Mutating an antibody against a Pseudomonas phage tail protein

This site mixes charge with grease. Its helices and loops display arginines and lysines, with acidic and hydrophobic side chains among them, so an antibody must cover nonpolar surface while accommodating charges that are costly to strip of water.

The target, a Pseudomonas phage tail protein or one domain of it: METFNGKPLPSELRRLARKSIGDCASVMVLAAEALENGTAPEFKGRPLVGALQSLSTRNMGDAKAAMQVAAGSLSGELKVPSAKAQ

The starting antibody Fv, heavy chain (HC) and light chain (LC): VH: QVQLVQSGAEVKKPGASVKVSCRASGYASLELPVSWVRQAPGQGLEWMGWILPVAGFADYSQKLQGRVTMTTDTSTNTVYMELRTLQSDDTAVYYCARPLDNDDDYDSGDGFGVWGQGTTVTVSS VL: DVVMTQSPLSLPVTLGQPASISCRSSQSLEKAGGVYALNWFQQGPGQSPRRLIYKASNRASGVPDRFSGSGSGTDFTLKISRVEAEDVGVYYCMQDIQAPITFGGGTKVEIK

The two are predicted to dock like this:
């Protein structure tokens, strides 16, 4: 289980999502689920990893860093393309 | 295009609860958040919170924390907002709002690209 | 919380004339890359709000080009170049840089 600031990454992603809104909040929640469940959902028709990478460039601080760590973890742990229902 | 259809008007007594539904007609992605916003008579807009339907993850404004619960039924593409322990100052029109689905530009939808028609909730003794 | 302050509260206008509405935030709405988390909505009498402008200056789909948004940092403006009868209603600015989402107090536009 990846960590962020010394805590489990999924719990930190959800904490940061509560301080955020829009696509940034949505992808952080989806990333937390993907890390816990071993799934690879899509976001707006694209792989979640790509959405995390793109949105992190538009953000700062802990949200940016957490999205970057999540993207790295998912790309290394979730090699099989599998999406939850839309 | 996608429309948000809300349940009908409600008249409630103080202390009761109300549960308002918001159903998306047509295709609406479960990965996009739905917000609830209310408007008291003659007043401005107040954001109540949001829910991400695919995850069932919700967060609420601090003012309403403890009194509001948002849930979803993904099989019917419906979200619900339940407000408990109603008081007269909860009288308002309640709206749901969500982003448009057709835009693959991140951050293009502030979450309020589509609004429901509103549900009037009247709380009176 | 981010406080949003609109002025004026009431704006009587003559058909065909320009109108301008100001919105000020208690903190910067700038996101990375020079993107501003500022939106404008119009609510006609008895109607739901509808989006006019997002990211401070982008017109939403279907919004006439007589509507334009501008501004940066904490100071934003909505302009209507030539007011038409259908433009009556209450206009709200809204910030979406952080939760809780907050709206301005509204500006009522009416034909005098």
């Amino acid at each position: 289980m990846e960590t962020f600031n010394g805590k489990p990454l999924p719990s930190e992603l959800r904490r940061l999502a509560r301080k955020s809104i829009g696509d940034c909040a949505s992808v952080m929640v989806l990333a937390a689920e993907a890390l816990e469940n071993g799934t690879a959902p899509e976001f707006k028709g694209r792989p979640l990893v790509g959405a995390l990478q793109s949105l992190s460039t538009r953000n700062m601080g802990d949200a940016k860093a957490a999205m970057q760590v999540a993207a790295g973890s998912l790309s290394g742990e979730l090699k099989v393309p599998s999406a939850k229902a839309q | 295009q996608v429309q948000l259809v809300q349940s009908g008007a409600e008249v409630k007594k103080p202390g009761a609860s109300v549960k308002v539904s918001c159903r998306a007609s047509g295709y609406a992605s479960l990965e996009l958040p739905v917000s609830w916003v209310r408007q008291a008579p003659g007043q401005g807009l107040e954001w109540m919170g949001w829910i991400l339907p695919v995850a069932g993850f919700a967060d609420y404004s601090q003012k309403l924390q403890g009194r509001v619960t948002m849930t979803t039924d993904t099989s019917t593409n419906t979200v619900y907002m339940e407000l408990r322990t109603l008081q007269s100052d909860d009288t308002a029109v309640y709206y749901c709002a969500r982003p448009l689905d057709n835009d693959d530009d991140y951050d293009s939808g502030d979450g309020f690209g589509v609004w429901g028609q509103g549900t009037t909730v009247t709380v009176s003794s | 919380d981010v406080v949003m302050t609109q002025s004026p509260l009431s704006l009587p206008v003559t058909l065909g004339q320009p109108a301008s509405i100001s919105c000020r935030s208690s903190q910067s709405l700038e996101k990375a890359g020079g993107v501003y988390a500022l939106n404008w909505f119009q609510q006609g009498p008895g109607q739901s709000p509808r989006r006019l402008i997002y990211k401070a200056s982008n017109r939403a789909s279907g919004v006439p080009d007589r509507f334009s948004g501008s501004g940066s940092g904490t100071d934003f403006t909505l302009k209507i170049s030539r007011v038409e009868a259908e433009d009556v209603g209450v206009y709200y600015c809204m910030q979406d840089i952080q939760a809780p989402i907050t709206f301005g107090g509204g500006t009522k536009v009416e034909i005098k």

Every structure and outcome here is predicted, with no binding measurements involved. Residues are numbered sequentially along each chain rather than by an antibody scheme. Each mutant is built on and compared with the baseline, the best design so far.

Mutant 1. HC leucine 52 to threonine is disfavored by the calculation. In CDR-H2, leucine rests against Ser26 and Val29 of a target helix. Threonine yields no reliable pose, probably because it is too short and polar to cover that patch.

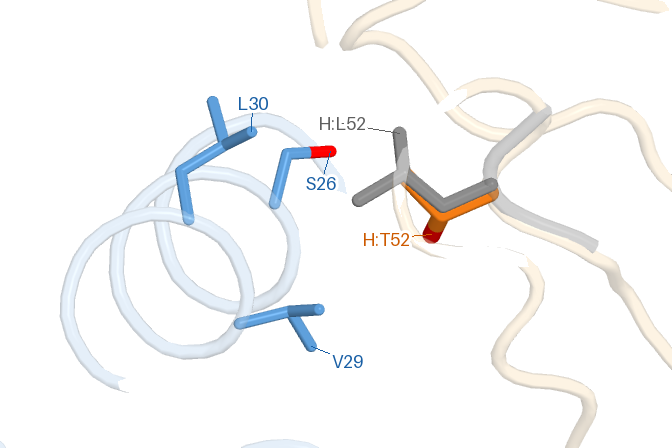
HC leucine 52 (gray) to threonine (orange), overlaid on the baseline pose, with target Ser26, Val29 and Leu30 (blue). In every panel, a dashed line is a polar contact in that particular model; the description keeps to bonds found in a majority of the models.

Mutant 2. HC alanine 55 to glutamate underperforms in silico. This CDR-H2 alanine only grazes target Val29 and Glu33, and with glutamate the complex cannot be placed confidently. A larger, acidic side chain may crowd the valine and repel Glu33.

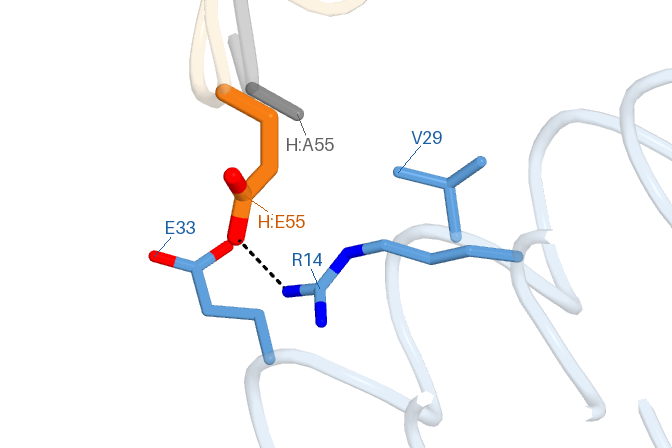
HC alanine 55 to glutamate, with target Arg14, Val29 and Glu33.

Mutant 3. Changing HC tyrosine 106 to histidine also underperforms. The CDR-H3 tyrosine nestles among target Phe43, Lys44, Arg46, Ala51, Ser54 and Leu55, hydrogen-bonding to Arg46 and, through backbone, to Arg58. Histidine leaves the pose uncertain; its smaller, more polar ring likely fills this pocket poorly.

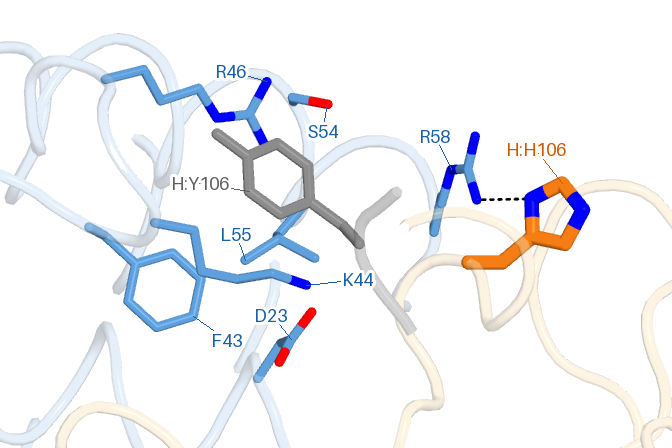
HC tyrosine 106 to histidine, with target Phe43, Lys44, Arg46 and Leu55.

Mutant 4. The calculation disfavors HC tyrosine 106 to arginine. Again no dependable pose emerges. Arginine has reach, but trades a broad ring for positive charge near target Lys44, Arg46 and Arg58. Both substitutions suggest that the pocket prefers a large, neutral aromatic.

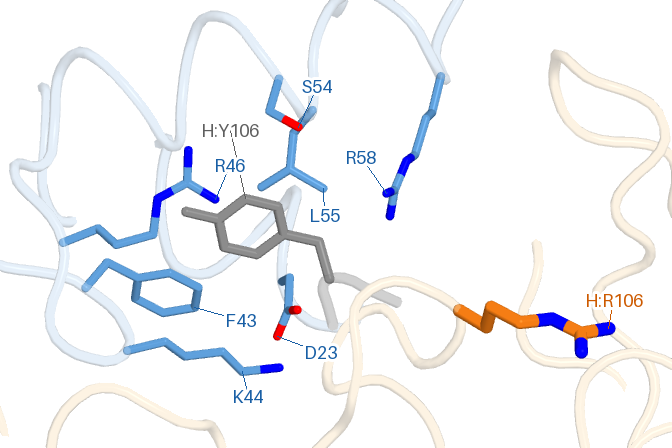
HC tyrosine 106 to arginine, overlaid on the baseline pose, with target Phe43, Lys44, Arg46 and Arg58.

Mutant 5. LC alanine 99 to leucine falls short of the baseline in silico. The CDR-L3 alanine brushes the target from Arg18 to Ile21. Leucine gives no trustworthy placement, so the light contact may reflect a gap too tight for more bulk.

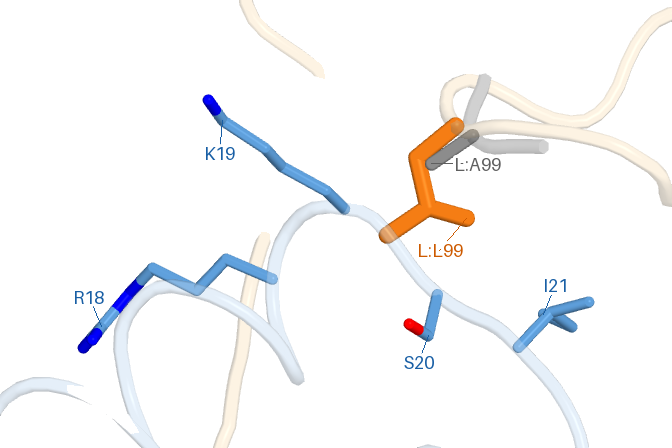
LC alanine 99 to leucine, with target Arg18, Lys19, Ser20 and Ile21.

Mutant 6. HC phenylalanine 57 to threonine is disfavored. The CDR-H2 ring lies against target Arg14, Arg18 and Val29, a natural setting for an aromatic, which can meet both flat guanidinium groups and aliphatic carbon. Threonine presumably cannot span them, and the pose becomes unreliable.

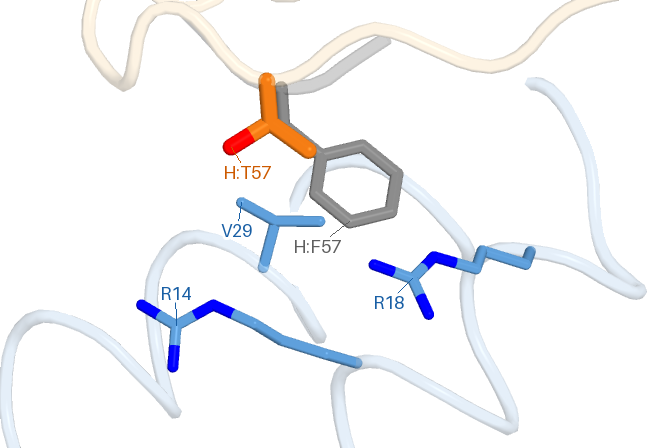
HC phenylalanine 57 to threonine, with target Arg14, Arg18 and Val29.

Mutant 7. With HC phenylalanine 57 changed to histidine, the design underperforms in silico. A ring remains, yet no convincing complex forms. Imidazole is smaller and more polar, and is probably a poorer partner for target Val29 and the arginines.

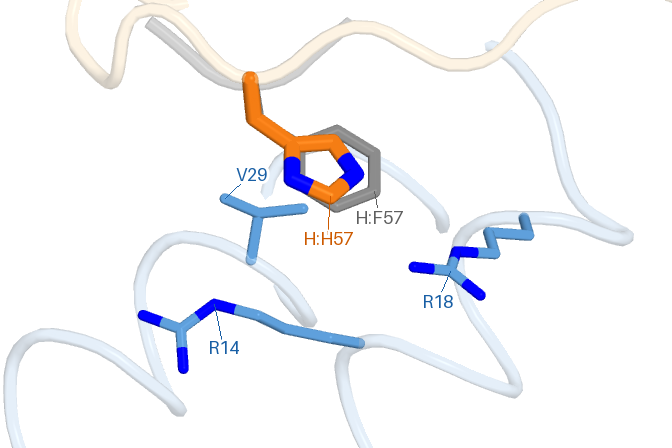
HC phenylalanine 57 to histidine, with target Arg14, Arg18 and Val29.

Mutant 8. LC glutamate 30 to lysine performs about level with the baseline, which stays unchanged. Either residue at this CDR-L1 position merely skims target Met60, so its charge seems unimportant. Elsewhere, HC Leu32 and Tyr106 stop packing against target Lys44, and Tyr106 loses its backbone bond to Arg58, without evident cost.

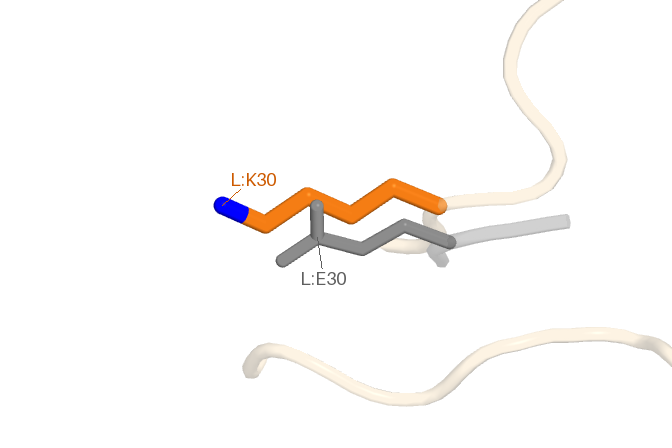
LC glutamate 30 to lysine, with no target residue near enough to draw.

Mutant 9. HC phenylalanine 57 to tryptophan is disfavored by the calculation. Despite offering more aromatic surface to target Arg14, Arg18 and Val29, it produces no credible pose. The indole may simply be too large.

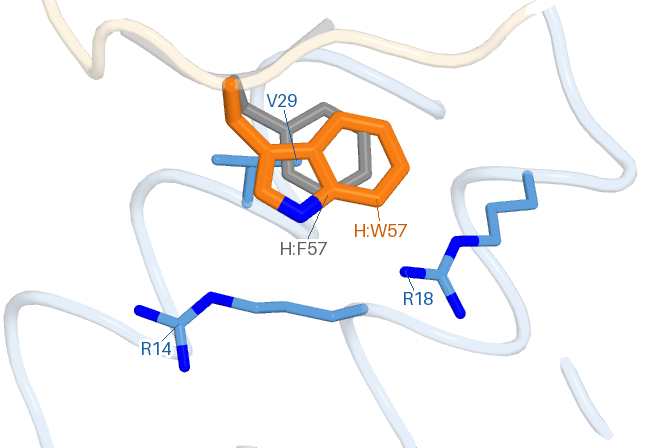
HC phenylalanine 57 to tryptophan, with target Arg14, Arg18 and Val29.

Mutant 10. HC phenylalanine 57 to isoleucine underperforms as well. The model cannot settle on a placement, suggesting that hydrophobicity is insufficient: a branched side chain lacks the flat face that phenylalanine presents to the target's arginines.

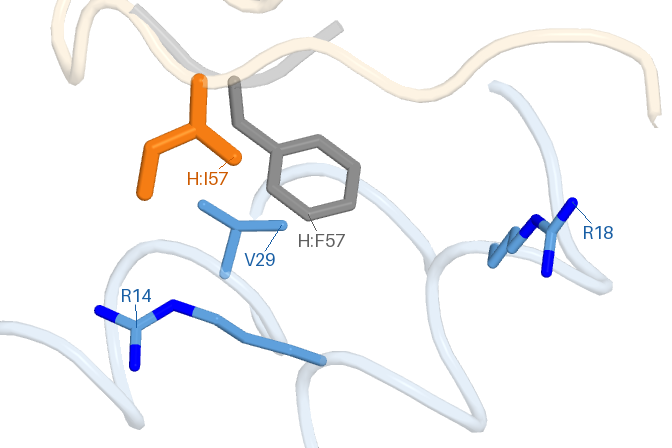
HC phenylalanine 57 to isoleucine, with target Arg14, Arg18 and Val29.

Mutant 11. HC aspartate 103 to proline outperforms the baseline in silico and is carried forward. The CDR-H3 aspartate hardly reaches target Lys44, whereas proline makes a backbone hydrogen bond to Arg46. HC Tyr106 gains packing on target Gly50, HC Ser108 bonds to Lys44, and HC Phe112 meets Ile21, although the contacts lost in mutant 8 disappear here too. Proline restricts the backbone and may hold the loop in a useful shape.

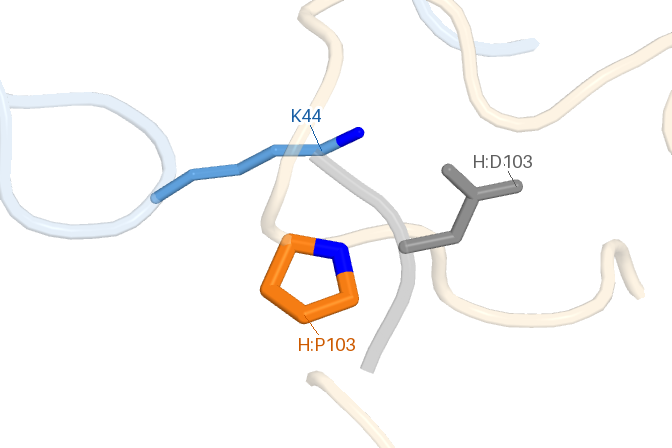
HC aspartate 103 to proline, with target Lys44.

Mutant 12. Added to Pro103, HC aspartate 59 to valine is favored by the calculation and joins the baseline. This CDR-H2 position keeps its packing on target Arg18 but gives up their salt bridge. HC Trp50 gains a hydrogen bond to the target Ser20 backbone, and HC Asp107 no longer sits close to the like-charged target Asp23. HC Phe112 leaves target Ile21, and LC Ala32 loses a backbone bond to Arg58. Valine may cover the arginine's aliphatic stem without the cost of desolvating a carboxylate.

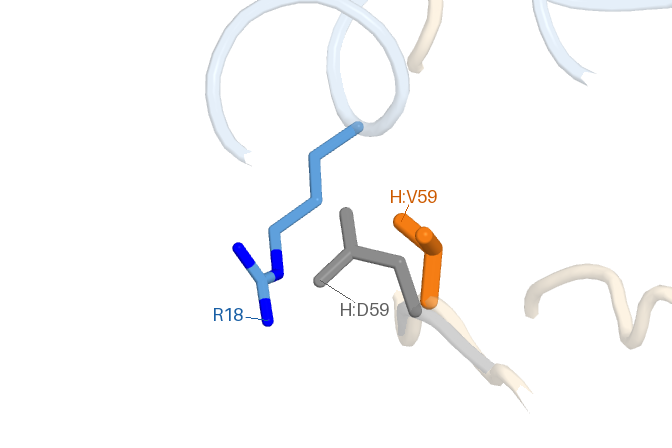
HC aspartate 59 to valine, with target Arg18.

Mutant 13. HC aspartate 110 to glycine underperforms in silico. Both residues only graze target Ile21 and Gly22, but HC Tyr106 loses its packing on target Gly50, and HC Asp107 its salt bridge to Arg58. Glycine perhaps loosens CDR-H3.

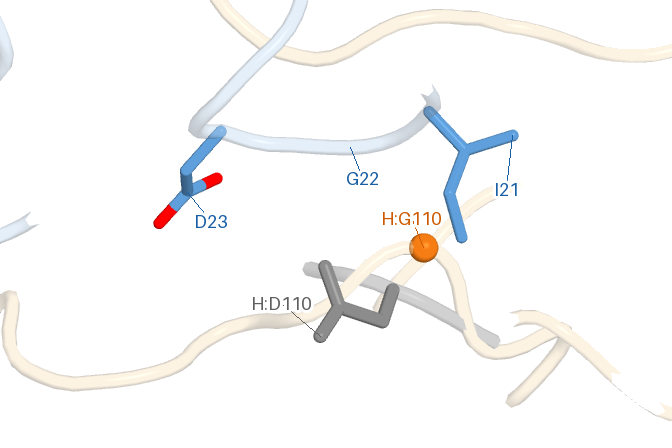
HC aspartate 110 to glycine, with target Ile21, Gly22 and Asp23.

Mutant 14. The calculation disfavors HC aspartate 110 to leucine. Leucine scarcely touches target Ile21 and leaves Gly22. HC Asp101 gains a salt bridge to target Lys44, but HC Tyr106 loses Gly50 and HC Ser108 loses a backbone bond to Asp23. With neither replacement favored, aspartate may support the loop's conformation.

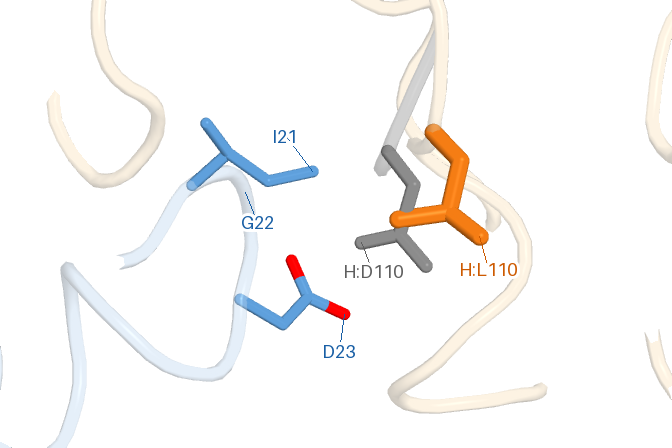
HC aspartate 110 to leucine, with target Ile21, Gly22 and Asp23.

Mutant 15. HC phenylalanine 57 to leucine underperforms the baseline carrying Pro103 and Val59. Leucine still packs on target Val29 but no longer on Arg14 or Arg18, and new packing of HC Leu32 on target Phe43 does not compensate. The phenyl ring appears to have the right size and shape to join the valine and arginines.

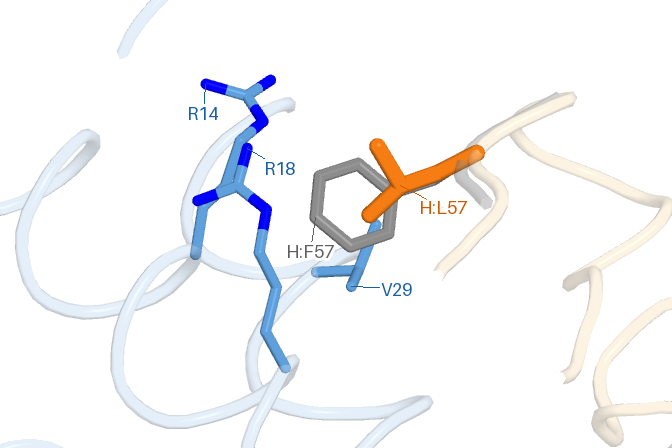
HC phenylalanine 57 to leucine, with target Arg14, Arg18 and Val29.

Mutant 16. HC aspartate 105 to arginine is favored by the calculation and is kept. This CDR-H3 position retains its backbone hydrogen bond to target Lys44 but loses its salt bridge to Arg58. HC Asp107 also loses its packing and salt bridge with that arginine, while HC Tyr106 exchanges target Gly50 for Lys44. These contacts do not readily explain the gain.

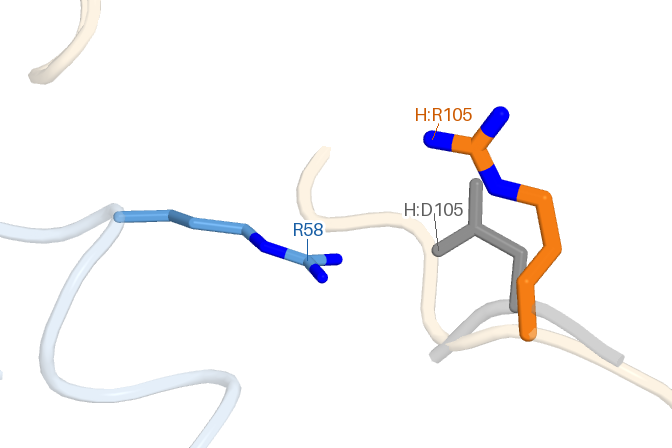
HC aspartate 105 to arginine, with target Arg58.

The best design overall combines HC Val59, Pro103 and Arg105. It outperforms the starting antibody in silico by a large margin and has a confidently modelled interface.

Its sequence: VH: QVQLVQSGAEVKKPGASVKVSCRASGYASLELPVSWVRQAPGQGLEWMGWILPVAGFAVYSQKLQGRVTMTTDTSTNTVYMELRTLQSDDTAVYYCARPLDNPDRYDSGDGFGVWGQGTTVTVSS VL: DVVMTQSPLSLPVTLGQPASISCRSSQSLEKAGGVYALNWFQQGPGQSPRRLIYKASNRASGVPDRFSGSGSGTDFTLKISRVEAEDVGVYYCMQDIQAPITFGGGTKVEIK

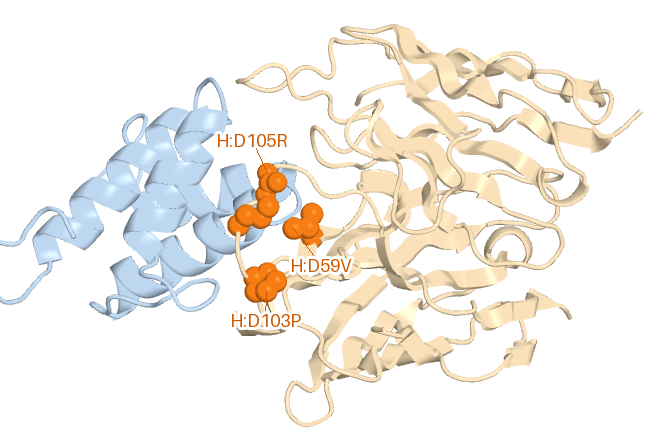
The final complex, target pale blue and antibody pale orange, with side chains that differ from the start as orange spheres.

What does this target want? The predictions favor two aromatic anchors: HC Tyr106 among target Phe43, Lys44, Ala51, Ser54 and Leu55, and HC Phe57 across target Arg14, Arg18 and Val29. Around the phenylalanine, they favor nonpolar packing from HC Leu52 on target Ser26 and Val29, and from HC Val59 on Arg18. In CDR-H3 they favor Pro103 and Arg105, which make backbone hydrogen bonds to target Arg46 and Lys44 respectively, along with a retained Asp110. HC Trp50 on target Ala25, and LC Asp96 and Ile101 on Ile21, also persist, though their side chains are untested.

The predictions argue against replacing either anchor, shortening HC Leu52 to a polar residue, adding an acid at HC Ala55 or adding bulk at LC Ala99. They also caution against matching every basic target residue with an acid: each retained mutation removes an aspartate, and in this model, fit and backbone hydrogen bonding appear to matter more than salt bridges.